Designing a minibinder against a HEPN domain protein

A tryptophan, with its broad aromatic ring, sits on a helix of our target, a HEPN domain protein from Betaproteobacteria. All structures and binding changes here are computed from modelled interfaces, not measured.

Target: MSSPAEFALGLLHRARDDAYVVVQLVPDHAAPDWVIGFHAQQAAEKALKAVLASANVVFPRTHNIAMLLALLRQNGIQPPKQSTLLERLTPFGVAARYDSELDQSFTLDRALTQTEIIAVLEWSEAVLTGVSKPEAESP

Starting binder: MKAKIYEFKDFKDGKDYLVVVFKKDDKYIAIGTNLDDGDTDEFPIDSFEEAEKFLKKYSKNVKKIELN

A model of the two together, with the target as the first chain:
Amino acid sequence: MSSPAEFALGLLHRARDDAYVVVQLVPDHAAPDWVIGFHAQQAAEKALKAVLASANVVFPRTHNIAMLLALLRQNGIQPPKQSTLLERLTPFGVAARYDSELDQSFTLDRALTQTEIIAVLEWSEAVLTGVSKPEAESP
Amino acid sequence: MKAKIYEFKDFKDGKDYLVVVFKKDDKYIAIGTNLDDGDTDEFPIDSFEEAEKFLKKYSKNVKKIELN
Repeated sequence: MSSPAEFALGLLHRARDDAYVVVQLVPDHAAPDWVIGFHAQQAAEKALKAVLASANVVFPRTHNIAMLLALLRQNGIQPPKQSTLLERLTPFGVAARYDSELDQSFTLDRALTQTEIIAVLEWSEAVLTGVSKPEAESP
Repeated sequence: MKAKIYEFKDFKDGKDYLVVVFKKDDKYIAIGTNLDDGDTDEFPIDSFEEAEKFLKKYSKNVKKIELN
């Protein structure tokens, strides 16, 4: 599909697939943190890119959540207040297969991660399905 | 809910893939991701066993991570 709106909705759809993995695996202690963190990073990245795409903002190929949040703000788009917490996910997008080395330095907060990706996906959906003025659309 | 995680390198493109298969409401959902670019897609599957057979078409060394 070629329209910016269709492209943005496609990104959000894929973000939901990534978020589904996070939600289902968070309670399972046998599931590796690197799998959960990777999908959480991908969900957040795609949700932010979906909003940028819907606004016709060109964005680089990047896993850097802080860069995507900055780009949103530079274009007058206000992400949820707590979205800066998503910046901790960036390393998981880069080094997902080598999380044993990252695990020495980072601990994935599974509950916080799940809460934050659900919030950013809900925000992204609201932006894409509602026009910029009305906010009362149900989830 | 039951889930299984599969990790493999596709012999054709040399890229790493992660597939998570879930059973929910008597239906299976497979979510596959290219670990090199993050491209994630959902695809239909009818069982965990079918998922493993399908994935073996792409790699001889499909690693399975058992979950509870």

Every substitution is made in the binder, on the best design so far.

1. V to I at position 20 and T to E at position 40: do they weaken binding, as my colleague thinks? V20 grazes the target; T40 hydrogen-bonds to target D18 and K46.

Result: Yes, predicted binding is far weaker, and no reliable pose emerges. A carboxylate beside target D18 may be repelled. We keep the starting design.

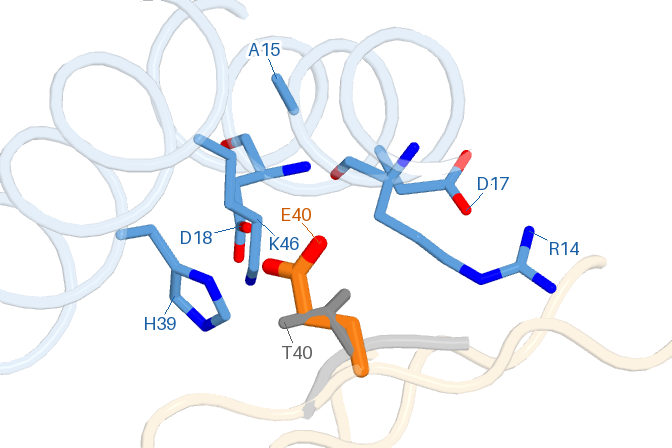
T to E at position 40, overlaid on the earlier pose near target D18 and K46, with old side chain gray, new orange and target blue. These views use one predicted model apiece and draw its polar contacts as dashes; the text goes by what most predictions agree on, which may be fewer bonds.

2. Do K to R at position 24 and D to E at position 41 leave affinity intact? K24 brushes target Y20; D41 lies near the like-charged target D17.

Result: Yes, predicted affinity holds. Both substitutions preserve charge and make only glancing contacts. Neither is kept.

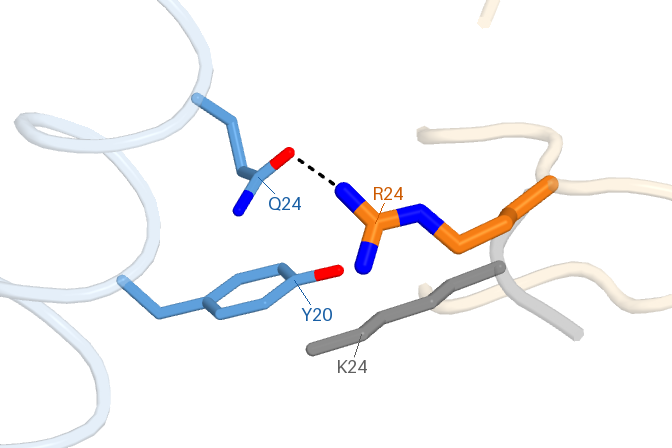
K to R at position 24, with target Y20 and Q24.

3. F to M at position 22 with K to A at position 24: helpful, harmful or neutral? F22 rests on target Y20, V21, Q24 and L25; K24 skims Y20.

Result: Neutral in the model, and not adopted. M22 keeps all those contacts except L25, which binder V20 picks up, so a ring seems dispensable here.

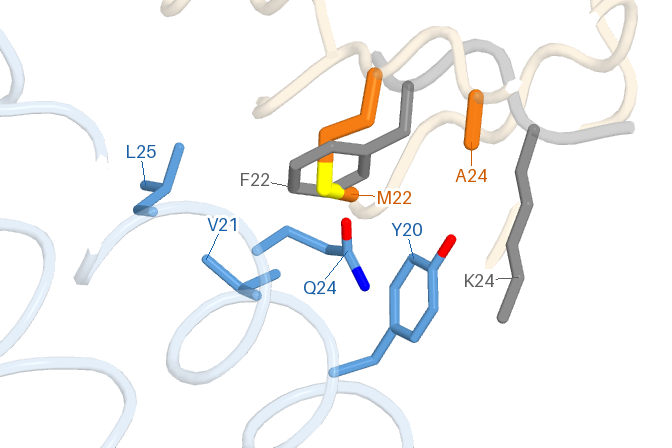
F to M at position 22 and K to A at position 24, with target Y20, V21, Q24 and L25.

4. Is my colleague right that L to Y at position 18 and E to K at position 42 weaken binding? L18 lies against target W34 and V35, E42 near target D17.

Result: Yes, predicted binding falls sharply, and we discard both. Y18 reaches target H39 and K42 forms a salt bridge with D17, but binder I31 and I65 lose contacts. An attractive charge pair guarantees nothing.

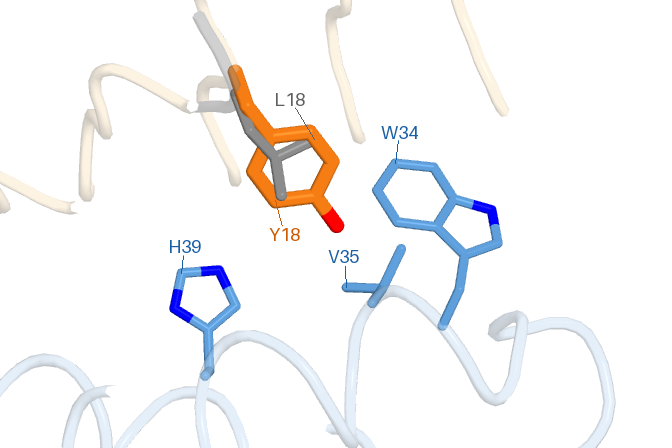
L to Y at position 18, with target W34, V35 and H39.

5. Does affinity survive L to Y at position 18 with K to R at position 24? Again, L18 touches target W34 and V35, and K24 grazes target Y20.

Result: Predicted affinity actually rises, giving a new best design so far. The pose shifts: Y18 adds target F38 and hydrogen-bonds to H39, while R24 pairs with target D17 and leans on Y20. Each substitution has appeared before without a gain, so they may work together.

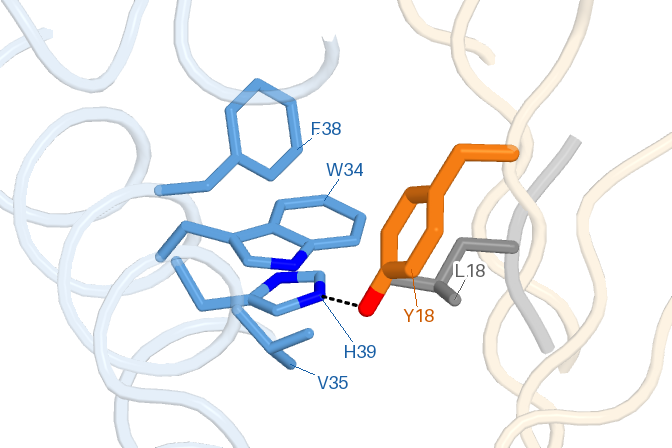
L to Y at position 18, with target W34, V35, F38 and H39.

6. How would you rate R to D at position 24 with D to W at position 41? R24 holds that salt bridge; D41 just reaches target R14.

Result: Very harmful in the model, with no dependable pose; both are dropped. D24 would face target D17 with like charge, though bulky W41 could also interfere.

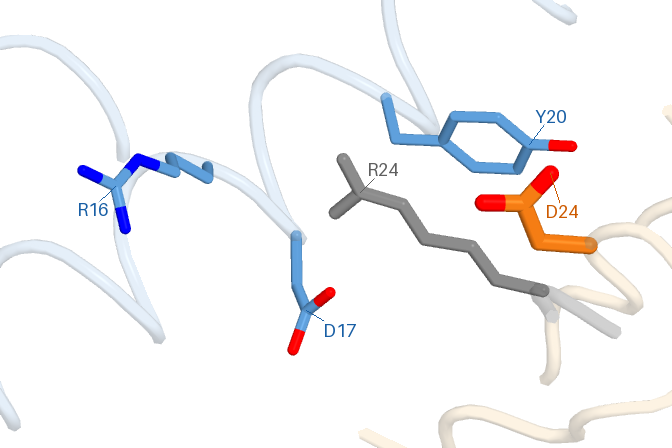
R to D at position 24, overlaid on the earlier pose near target R16, D17 and Y20.

7. My colleague expects weaker binding from Y to L at position 18 and V to I at position 20; do you? Y18 contacts target W34, V35, F38 and H39; V20 touches target V21.

Result: No, predicted binding is comparable, and neither is kept. L18 retains only W34 and V35, and R24 loses its salt bridge as the pose shifts, but binder F22 gains contacts, perhaps compensating. I20 still meets V21, and its tolerance casts suspicion on E40 in design 1.

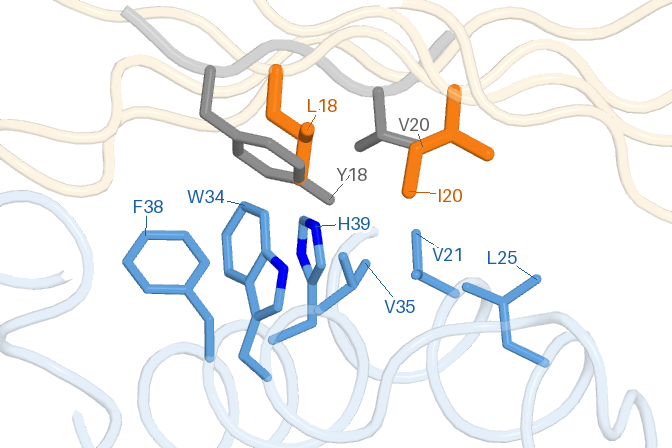
Y to L at position 18 and V to I at position 20, with target V21, W34, V35 and H39.

8. Is affinity preserved by A to I at position 3 and E to L at position 7? A3 has no stable contact; E7 lies against target W34.

Result: Predicted affinity increases, and both carry forward. I3 reaches target V21, Q24 and L25, while L7 stays on W34. Both plausibly bury more nonpolar surface.

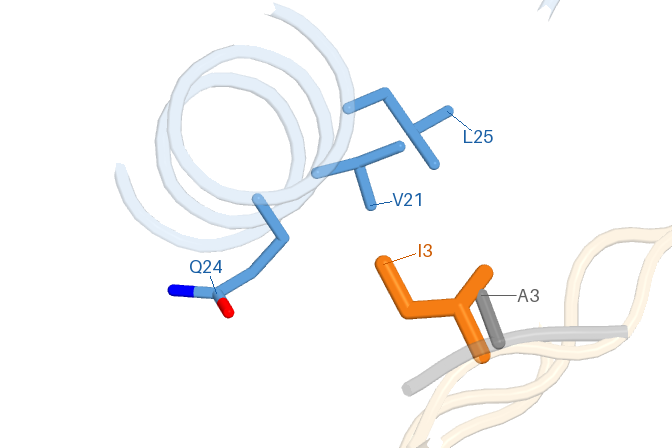
A to I at position 3, with target V21, Q24 and L25.

9. Do Y to L at position 18 and T to N at position 40 help, hurt or do neither? Y18 hydrogen-bonds to target H39; T40 now only skims target R14, F38, Q42 and K46.

Result: They help in the model, and both are kept. L18 settles on target W34 and V35. N40 hydrogen-bonds to D18, Q42 and K46, with a backbone bond to R14. An amide both donates and accepts hydrogen bonds, which probably suits these mixed charges, though its contribution is not isolated.

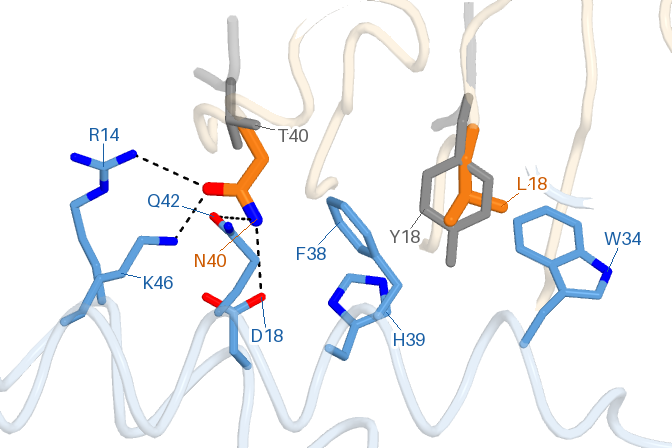
Y to L at position 18 and T to N at position 40, with target R14, D18, W34, Q42 and K46.

10. Would you share my colleague's doubts about I to L at position 31 with E to K at position 66? I31 sits on target D17, D18 and H39; E66 brushes target A30.

Result: The doubts hold: predicted binding is much weaker, and we drop both. L31 keeps only D17 and K66 remains peripheral, so isoleucine's branching may matter.

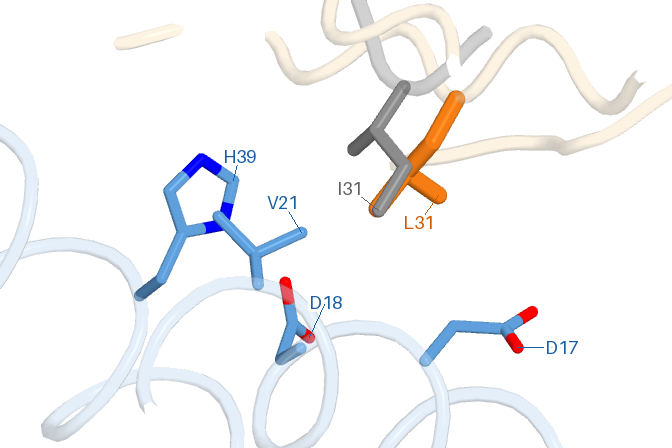
I to L at position 31, with target D17, D18, V21 and H39.

11. Do L to M at position 35 and D to Y at position 39 leave affinity intact? L35 touches target W34 and Y98; D39 forms a salt bridge with target R61.

Result: No, predicted affinity drops steeply; neither is kept. M35 adds target F38 and R97, and Y39 hydrogen-bonds to target R14. Losing the R61 bridge may outweigh those gains.

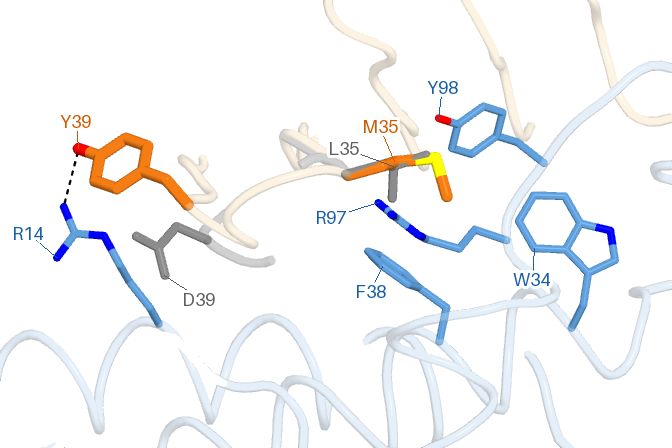
L to M at position 35 and D to Y at position 39, with the old binder overlaid on the new pose near target R14, W34 and Y98.

12. What is your rating of I to W at position 5 with D to Q at position 41? I5 rests on target L25; D41 grazes target R14.

Result: Strongly harmful in the model, and discarded. W5 meets target P32 and V35, Q41 holds no contact, and binder L18 leaves target W34. The large ring may force the accompanying shift in pose.

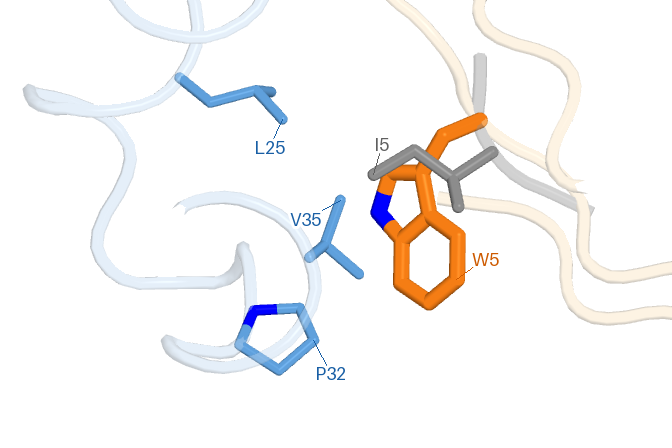
I to W at position 5, with target L25, P32 and V35.

13. Do I to M at position 3 and E to A at position 42 weaken binding, as my colleague suspects? I3 covers target V21, Q24 and L25; E42 presses against target D17.

Result: Yes, greatly, by prediction; both are dropped. M3 loses V21 and A42 scarcely reaches D17. Lost packing may cost more than removing a like charge saves.

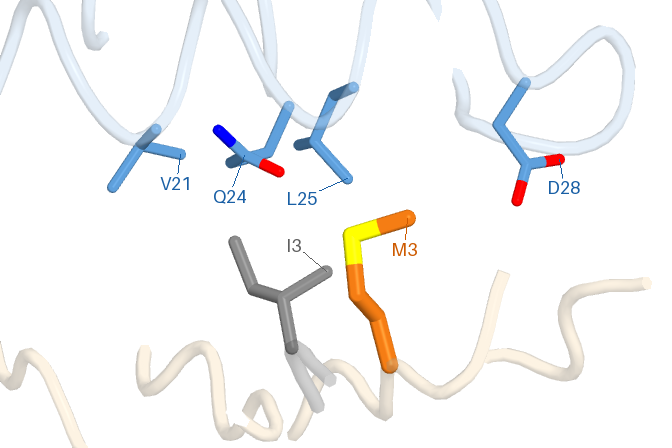
I to M at position 3, with target V21, Q24, L25 and D28.

14. Does affinity withstand K to G at position 23 and L to A at position 35? K23 brushes target Y20; L35 lies on target W34 and Y98.

Result: No, predicted affinity plunges, and neither stays. G23 has no steady contact, and A35 loses both aromatic partners. Glycine may also loosen its strand.

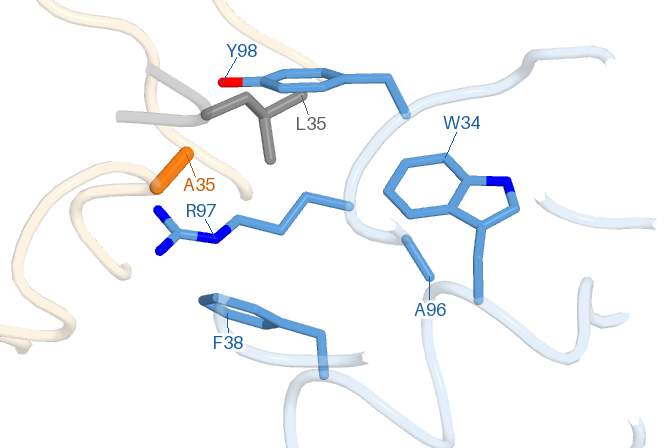
L to A at position 35, with target W34, F38 and Y98.

15. K to E at position 12 with D to E at position 36: helpful, harmful or neutral? Neither loop residue steadily touches the target.

Result: Neutral in the model, and not adopted. E12 stays clear and E36 only grazes target A96, which probably explains the indifference.

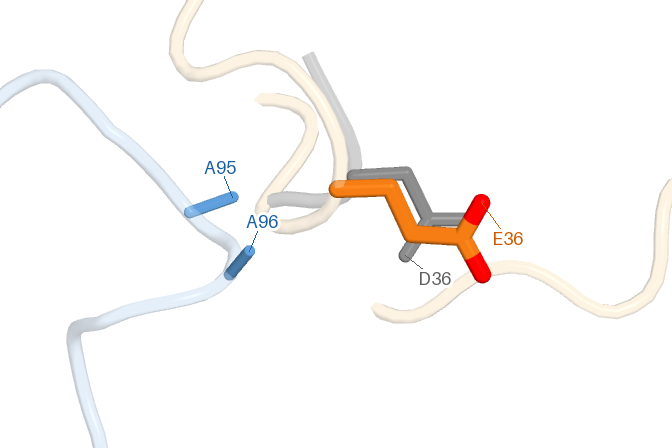
D to E at position 36, with target A95 and A96.

16. Is my colleague right to expect weaker binding from D to Y at position 16 and R to T at position 24? D16 has no lasting contact; R24 pairs with target D17 and leans on Y20.

Result: Yes, predicted binding weakens, and both are dropped. Y16 reaches target Y98, but T24 loses the salt bridge and most contact with Y20, a possible cause.

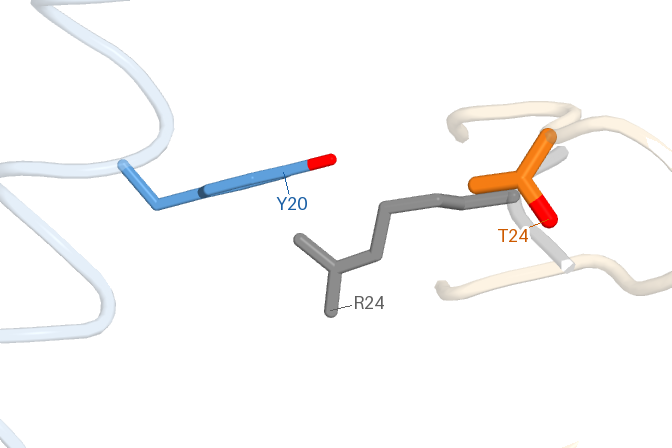
R to T at position 24, with the old binder overlaid on the new pose near target Y20.

The best overall is design 9, predicted to bind far better than the start, with a confidently modelled interface. It carries I3, L7, R24 and N40, with position 18 back to leucine.

Final binder: MKIKIYLFKDFKDGKDYLVVVFKRDDKYIAIGTNLDDGDNDEFPIDSFEEAEKFLKKYSKNVKKIELN

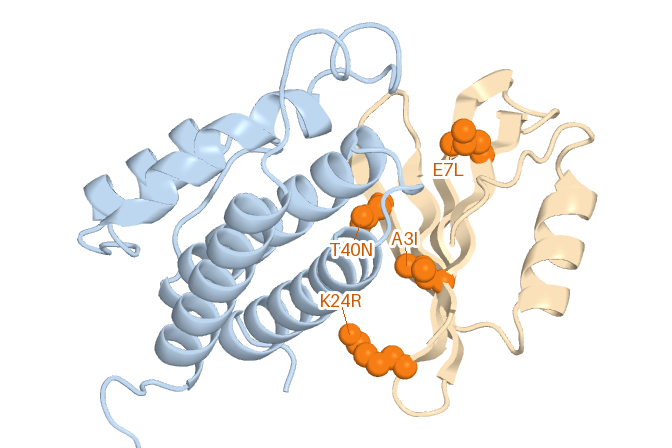
The final complex, target pale blue and binder pale orange, with side chains that differ from the start as orange spheres.

What does this target want? Substitutions came in pairs, so individual preferences remain inferences. The predictions favor nonpolar side chains on the binder's strands and an adjoining loop: isoleucines at 3 and 5 against the target's V21 and L25 patch, and leucines at 7, 18 and 35 around target W34. Position 18 also accepts tyrosine in some company. Binder F22 covers target Y20 and V21, and I31 fits against target H39.

For polar contacts, they favor binder R24 opposite target D17, acids at 37 and 39 opposite target R61, and a neutral amide at 40 among target D18, Q42 and K46. They argue against acids at 24 or 40, tryptophan at 5, leucine at 31, alanine at 35, and replacing D39 or E42, even though E42 lies beside a like charge.